A helical minibinder against the transcription and mRNA export factor ENY2

The starting design was a 90-residue minibinder of three helices, modelled against the largely helical transcription and mRNA export factor ENY2 from Neocopepoda. Its third helix made most of the contacts, with the other two on either side. All structures and binding outcomes described here are computational predictions, not experimental measurements.

Target sequence: MSAAASSSTPGSSSSSGHAEVKSLLHQRLIESGEKERLKEHLKTRLVECGWRDQLKLSAKEIIRQKGLEHVKLDELIAEITPKGRATVPDAVKRELLARIKDFLAQQENI

Starting design: QKKEKEEEKEKKKLAKEIAKIAKKEIKEEIKKSGSSDSALEKLFISFLQDFEKEIKKKKGKLNLEKIIDVIVDFLEVFFLFYFIFLPLLN

The predicted pose of the binder on its target:
């Protein structure tokens, strides 16, 4: 099926530019595979620096303190999220930012 | 065969429960940042959908160690969004 719908992409001269840019970024990240590459990069770096092991130990300690039968998933996530946030290395954050900025520079209209 | 179906059911339930919590958390963070743009929420939900698929690929029955792994995997996705996309798009 190769019906040539002349899908013109008229300029987004509508007044909702922010929403359109973010929606387009979403689509471009998926189509290009960059979303998967960013996820894999973060995962690899967090394993290398011990972040995953540290959070796993923290989660196990929280479960031990509360008792497995009393731990709720939302409570566990709420307790370890600030710990995870505080321990992500700045270098990893900078690496991810650099990658997404390079990706955006490759995009024709973002 | 029946054992594999029960394992899949448990993984699906865990994935849905984490996704529910995550959607609530990210709505709060977007609200705190002063943004009301639903496009950011949709982007994060797309990341959560990929996460749900990854949970289904995990082998075997969910035990405590695997549940902790899933939670840490979720935090990786959440922090990718939190550190990169949330401030970049504001």
């Amino acid at each position: 099926m190769s019906a040539a719908a002349s899908s013109s992409t008229p300029g987004s001269s509508s007044s909702s530019g922010h929403a359109e840019v973010k929606s387009l970024l979403h689509q471009r990240l998926i189509e290009s595979g960059e979303k998967e590459r960013l996820k894999e990069h973060l995962k690899t770096r967090l394993v290398e620096c011990g972040w995953r092991d540290q959070l796993k130990l923290s989660a196990k300690e929280i479960i031990r303190q509360k008792g497995l039968e009393h731990v709720k998933l939302d409570e566990l996530i709420a307790e370890i999220t600030p710990k995870g946030r505080a321990t992500v290395p700045d270098a990893v954050k900078r690496e991810l930012l650099a990658r997404i900025k390079d990706f955006l520079a490759q995009q024709e209209n973002i | 065969q029946k054992k594999e179906k029960e394992e899949e059911k448990e993984k699906k339930k865990l994935a849905k429960e984490i996704a529910k919590i995550a959607k609530k958390e990210i709505k709060e963070e977007i609200k705190k940042s002063g943004s009301s743009d639903s496009a950011l929420e949709k982007l994060f939900i797309s990341f959560l959908q990929d996460f749900e698929k990854e949970i289904k690929k995990k082998k075997g029955k969910l035990n405590l160690e695997k549940i902790i792994d899933v939670i840490v995997d979720f935090l990786e996705v959440f922090f990718l969004f939190y550190f990169i996309f949330l401030p970049l798009l504001n």

Along the third helix, the binder's Val72, Leu75 and Phe79 gathered around target Trp51, while its Asp73 and Glu76 formed salt bridges with target Arg52. Farther along, binder Ile84, Phe85 and Leu88 met target Ile100. The first helix lay against target Leu73, Asp74 and Ile77, and the second against target Lys22, His26 and Lys35.

The first candidate carried Leu64→Phe/Ile71→Lys/Glu76→Leu/Leu88→Met. Binder Leu64 had touched target Ile63, Ile71 target Leu73 and Leu76, Glu76 target Lys43, Trp51 and Arg52, and Leu88 target Ile100 and Leu104. With these mutations, predicted binding became far worse, and no reliable pose emerged. A lysine among leucines was plausibly costly, but no single mutation could be blamed.

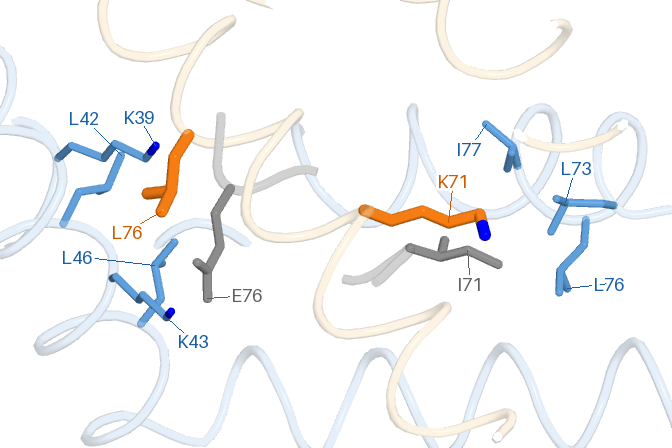
Glu76→Leu and Ile71→Lys near target Lys43, Leu46, Leu73 and Leu76, with old side chains in gray, new ones in orange and target residues in blue. The close-ups each come from a single predicted structure, whose polar contacts are dashed; only those that persist from model to model count as bonds in the text.

Ile18→Val/Glu29→Arg/Glu54→His/Ile68→Phe came next. Binder Ile18 had grazed target Leu73 and Ile77, Glu29 had paired with target Arg85, and Glu54 had no lasting contact. Ile68 had rested against target Lys56, Ala59, Lys60 and Ile63. Recognition of the target was predicted to deteriorate sharply, leaving the binder's placement uncertain. Repulsion from Arg85 and crowding at position 68 were both possible causes.

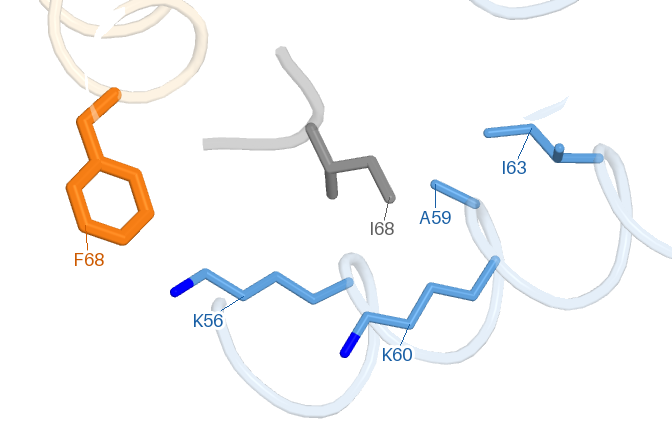
Ile68→Phe, laid onto the earlier pose, beside target Lys56, Ala59, Lys60 and Ile63.

Phe85→Arg replaced a binder ring that lay against target Leu25, Leu29 and Ile100. Placed in the running best, it left predicted binding about where it was, and it was not kept. The arginine found no steady partner, but binder Ile84 now reached target Leu29, perhaps making up for the ring.

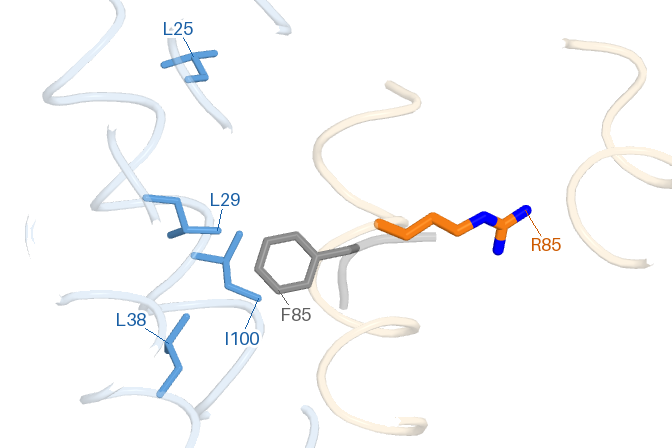
Phe85→Arg near target Leu25, Leu29, Leu38 and Ile100.

Pro87→Val changed a third-helix residue that had made no consistent contact. This mutation appeared favorable to predicted binding, and the candidate became the running best. The valine nestled against target Leu97, Ile100 and Lys101. It probably helped by covering nonpolar surface, and perhaps by restoring the helical backbone hydrogen bond that proline cannot donate.

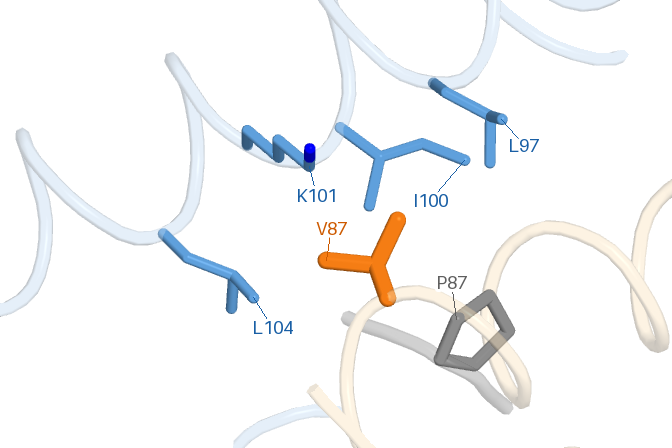
Pro87→Val, with the old binder laid onto the new pose, beside target Leu97, Ile100, Lys101 and Leu104.

Val72→Thr put a hydroxyl in place of a methyl group where the binder met target Trp51 and Arg52. Modelled binding became much worse. The threonine still touched Arg52 but lost Trp51. Since the two side chains are nearly the same shape, polarity was the likely problem.

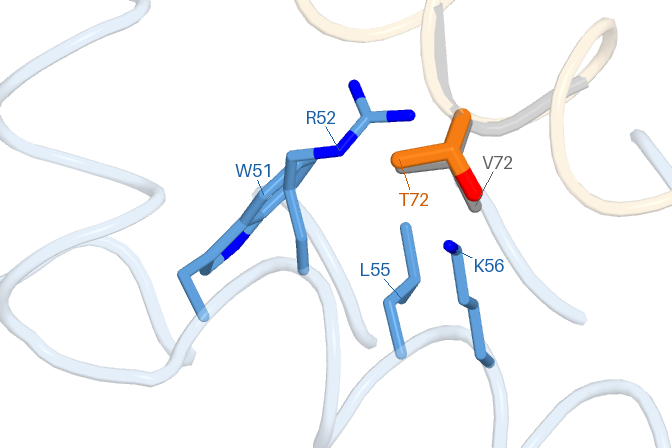
Val72→Thr beside target Trp51, Arg52, Leu55 and Lys56.

Ile21→Glu altered a first-helix residue that had lain against target Leu73, Asp74 and Ile77. Recognition was predicted to deteriorate. The glutamate kept touching Asp74 and Ile77 but lost Leu73. It probably suffered both from its negative charge beside Asp74 and from being a poorer partner for the aliphatic residues.

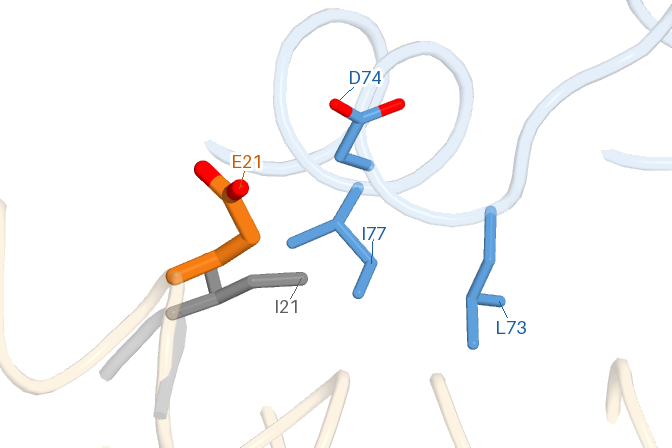
Ile21→Glu beside target Leu73, Asp74 and Ile77.

Asp73→Lys reversed the charge of a binder residue that formed a salt bridge with target Arg52. It shifted predicted binding very unfavorably. The lysine held no contact with the target, and the loss presumably came from trading an attraction to the arginine for a like charge.

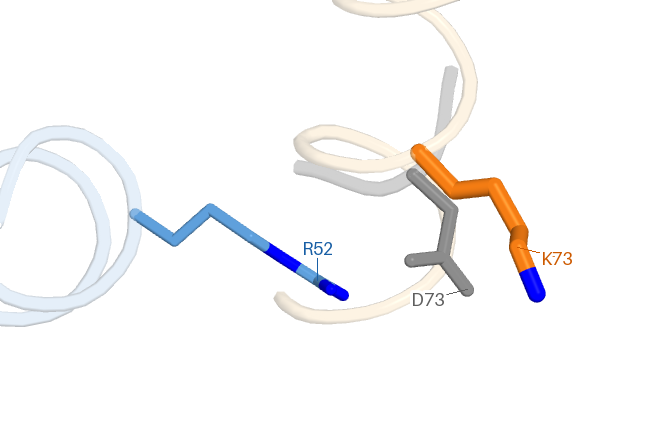
Asp73→Lys near target Arg52.

Val72→Ile added one carbon to the binder side chain facing target Trp51 and Arg52. It seemed inconsequential for predicted binding and was not adopted. The isoleucine kept both contacts and extended to target Leu55 and Lys56, suggesting that the site had room for it but did not need it.

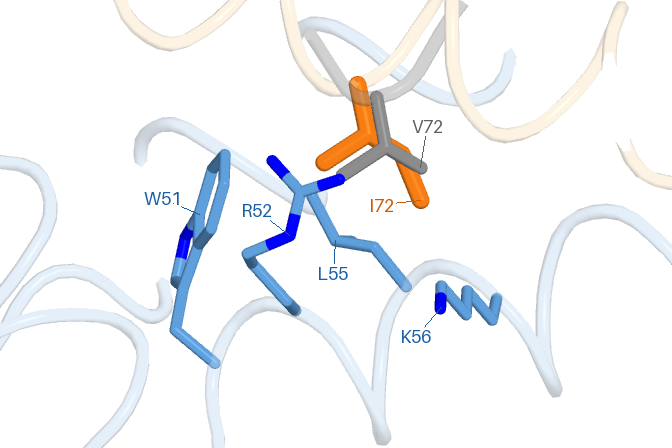
Val72→Ile among target Trp51, Arg52, Leu55 and Lys56.

Phe74→Val shrank a binder residue that only brushed target Ile77. Computed binding became far worse. The valine had no stable contact, and the second helix lost interactions with target His26, Leu29 and Lys35. So light an original contact hardly explained the result; the ring may have supported the binder's own fold.

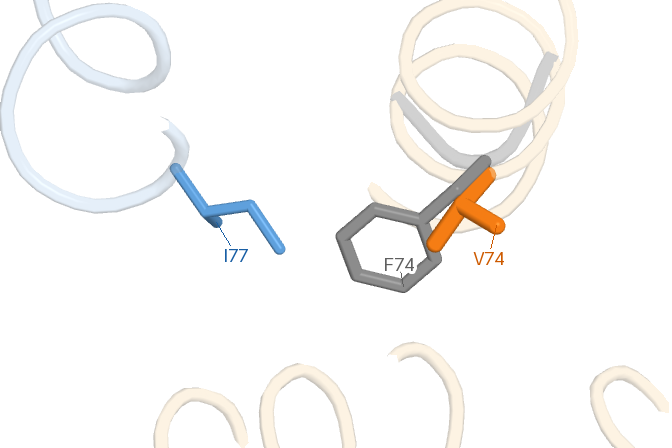
Phe74→Val near target Ile77.

Another candidate combined Leu40→Tyr/Phe47→Tyr/Val72→Ile/Phe74→Trp. In the running best, binder Leu40 had no lasting contact, Phe47 touched target Lys35 and Lys39, Val72 touched target Trp51 and Arg52, and Phe74 grazed target Ile77. Recognition was predicted to improve, and all four mutations were carried forward.

Binder Tyr47 hydrogen-bonded to target His26 while staying against Lys35, and Ile72 again reached target Leu55 and Lys56. Neither Tyr40 nor Trp74 engaged the target steadily. The new hydrogen bond may have contributed, but the credit could not be divided, and Val72→Ile alone had been neutral.

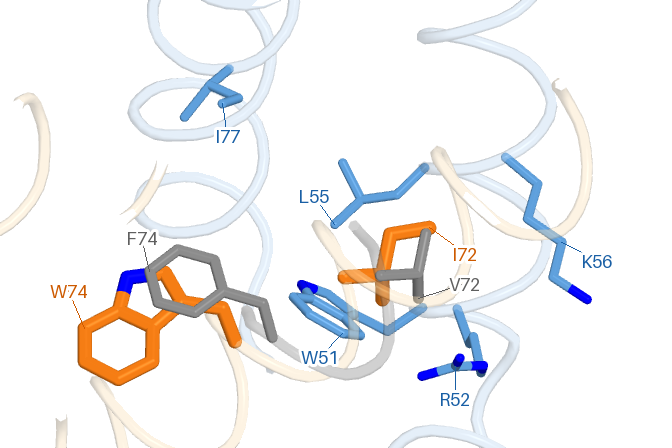
Val72→Ile and Phe74→Trp near target Trp51, Arg52, Leu55, Lys56 and Ile77.

Ile18→Gln/Glu25→Arg/Glu29→Asn/Leu89→Asn followed. Binder Ile18 and Leu89 had skimmed target Ile77 and Lys22, respectively. Glu25 and Glu29 both formed salt bridges with target Arg85, and Glu25 also touched target Thr81. The set shifted predicted binding strongly for the worse, and no dependable pose was found. Removing both acids and bringing a positive charge toward Arg85 was a likely cause, though it was not tested separately.

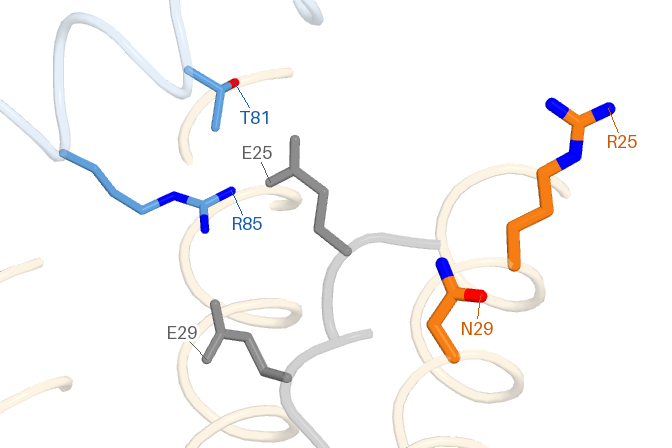
Glu25→Arg and Glu29→Asn, laid onto the earlier pose, near target Thr81 and Arg85.

Ile18→Leu moved a branch in a binder side chain that lay at the edge of target Ile77. It appeared highly unfavorable to predicted binding. The leucine actually met Ile77 more fully, but binder Tyr47 lost target His26 and binder Glu76 lost target Lys43. The local contact did not explain the drop, which may have reflected altered packing between the binder's helices.

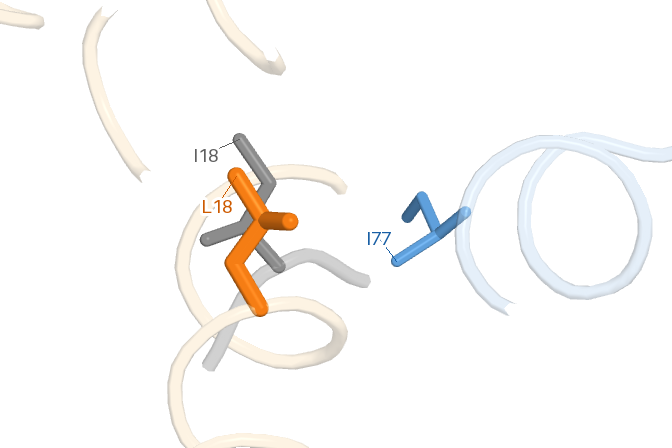
Ile18→Leu beside target Ile77.

Glu76→Ile removed a binder acid that touched target Lys43 and Trp51 and paired with Arg52. Predicted binding stayed about where it was, so the glutamate was retained. The isoleucine gave up the salt bridge but lay against target Leu42, Lys43, Leu46 and Trp51. Added nonpolar contact apparently offset the lost charge pair.

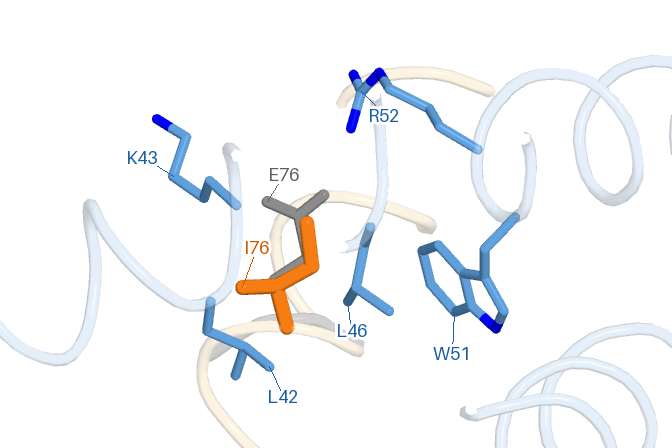
Glu76→Ile among target Leu42, Lys43, Leu46, Trp51 and Arg52.

Ile21→Lys/Glu25→Lys/Tyr47→Phe/Ile72→Val spanned all three helices. Binder Ile21 had touched target Asp74 and Ile77, Glu25 target Thr81 and Arg85, Tyr47 target His26 and Lys35, and Ile72 target Trp51, Arg52, Leu55 and Lys56. Recognition was predicted to deteriorate greatly, and the binder could not be placed reliably. Phe47 and Val72 had been tolerated earlier, so suspicion fell on the lysines, one replacing a nonpolar contact and the other an acid facing Arg85.

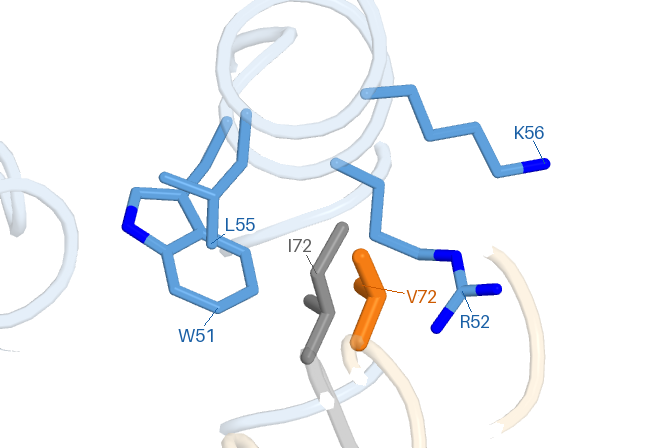
Ile72→Val beside target Trp51, Arg52, Leu55 and Lys56.

Ile72→Glu, on its own, introduced an acid where the binder met target Trp51, Arg52, Leu55 and Lys56. It shifted modelled binding steeply downward. The glutamate formed a salt bridge with Arg52 but lost the other contacts, the pose moved, and binder Asp69 lost its bridge to target Lys56. As with threonine, a polar group seemed a poor substitute for hydrocarbon against Trp51.

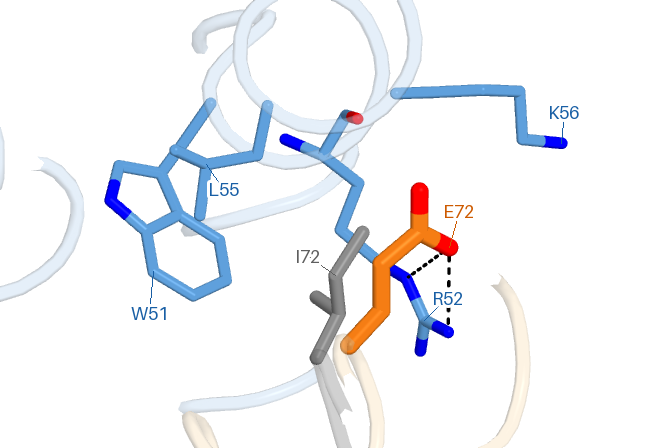
Ile72→Glu near target Trp51, Arg52, Leu55 and Lys56.

Phe79→Gln replaced a binder ring that sat against target Trp51, Gly84, Arg85 and Val88. The mutation appeared favorable to predicted binding and entered the running best. The glutamine touched target Leu42 and Val88, while binder Glu29 and Phe78 settled against target Arg85 and binder Val87 against target Leu97. The slimmer, flexible side chain may have let its neighbours seat more closely.

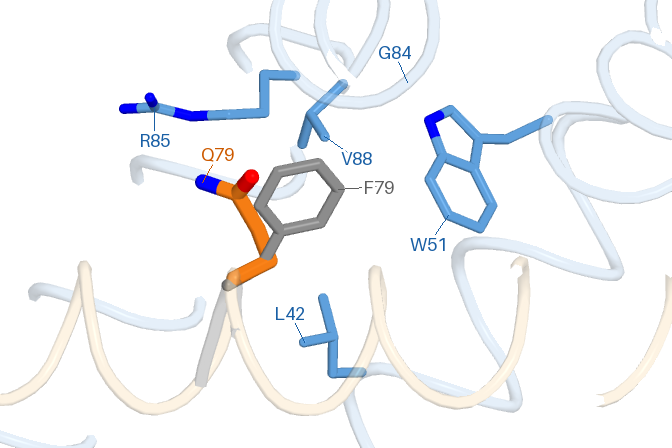
Phe79→Gln among target Leu42, Trp51, Gly84, Arg85 and Val88.

Ile21→Glu was then tried in this background, where the isoleucine touched target Asp74, Ile77 and Ala78. Predicted binding became far worse, and this time no trustworthy pose was obtained. The result was consistent with the earlier inference that an acid is unwelcome beside Asp74 and its nonpolar neighbours.

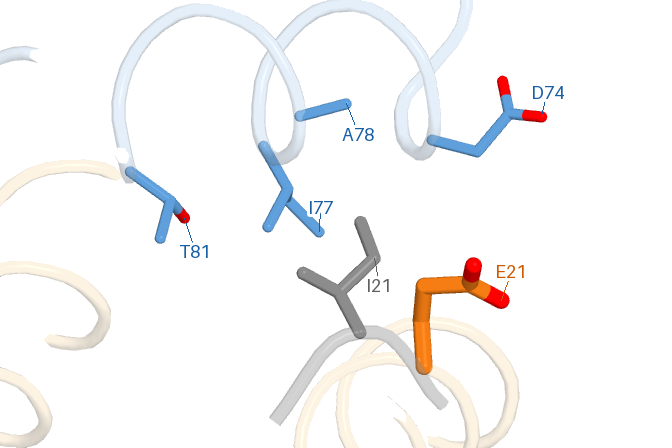
Ile21→Glu, laid onto the earlier pose, near target Asp74, Ile77, Ala78 and Thr81.

Leu86→Glu placed a charge on a binder residue that rested on target Leu97. Recognition was predicted to deteriorate. The glutamate still touched Leu97 but gained no salt bridge, and distant contacts with target Thr81 and Arg85 loosened. A carboxylate was probably a poorer cover for the target's leucine.

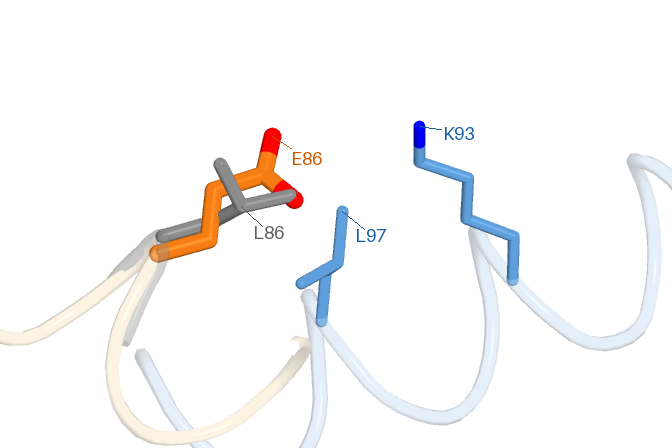
Leu86→Glu near target Lys93 and Leu97.

A further candidate carried Lys13→Ile/Leu14→Trp/Ile72→Phe/Ile84→Val. Binder Lys13 had brushed target Leu73 and Leu14 had rested on it. Ile72 had met target Trp51, Arg52, Leu55 and Lys56, and Ile84 target Leu29 and Ile100. The combination shifted predicted binding very unfavorably and gave no convincing pose. The larger rings may have crowded their sites, or the valine may have fallen short, but these effects could not be separated.

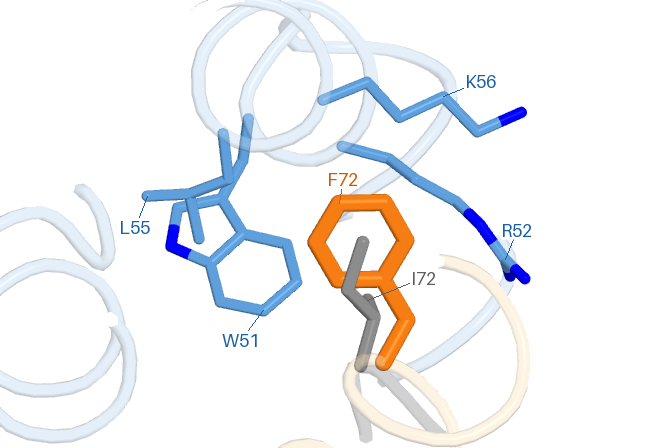
Ile72→Phe near target Trp51, Arg52, Leu55 and Lys56.

The best design overall was therefore the candidate that introduced Gln79. It differed from the start by Leu40→Tyr/Phe47→Tyr/Val72→Ile/Phe74→Trp/Phe79→Gln/Pro87→Val, and it was predicted to bind far better, through a confidently modelled interface.

Final design: QKKEKEEEKEKKKLAKEIAKIAKKEIKEEIKKSGSSDSAYEKLFISYLQDFEKEIKKKKGKLNLEKIIDVIIDWLEVFQLFYFIFLVLLN

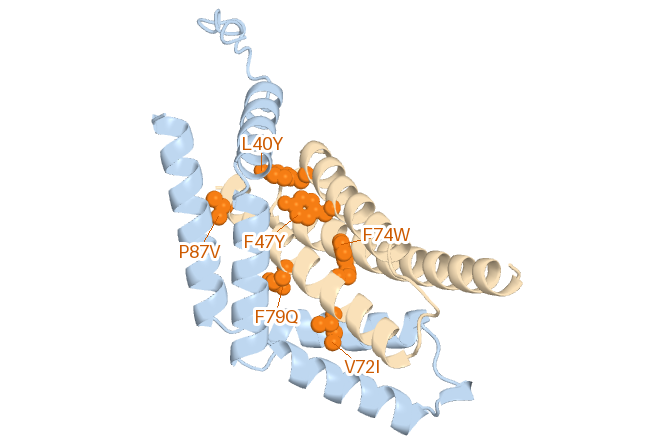
The whole final complex, with the target in pale blue, the binder in pale orange and the side chains that differ from the start as orange spheres.

Taken together, the predictions favored a third helix that laid aliphatic side chains along the target's nonpolar patches, with acids facing the basic residues alongside. Binder position 72, against target Trp51, needed valine or isoleucine rather than threonine or glutamate. Its neighbour Asp73 was best kept acidic for target Arg52, whereas position 76 accepted either glutamate or isoleucine. Glutamine was preferred to phenylalanine at 79. Near target Leu97 and Ile100, the predictions favored leucine over glutamate at binder position 86 and valine over proline at 87, while the ring at 85 appeared dispensable.

On the flanking helices, they favored isoleucine at binder position 21, against target Asp74 and Ile77. Evidence from combined mutations also supported acids at 25 and 29 for target Arg85, and tyrosine at 47 for target His26. Ile18 and a large aromatic residue at 74 were worth keeping despite little direct contact. The changes to avoid were polar groups at positions 21, 72 and 86, positive charges facing the target's arginines, and reshaping of side chains that may hold the binder's helices together.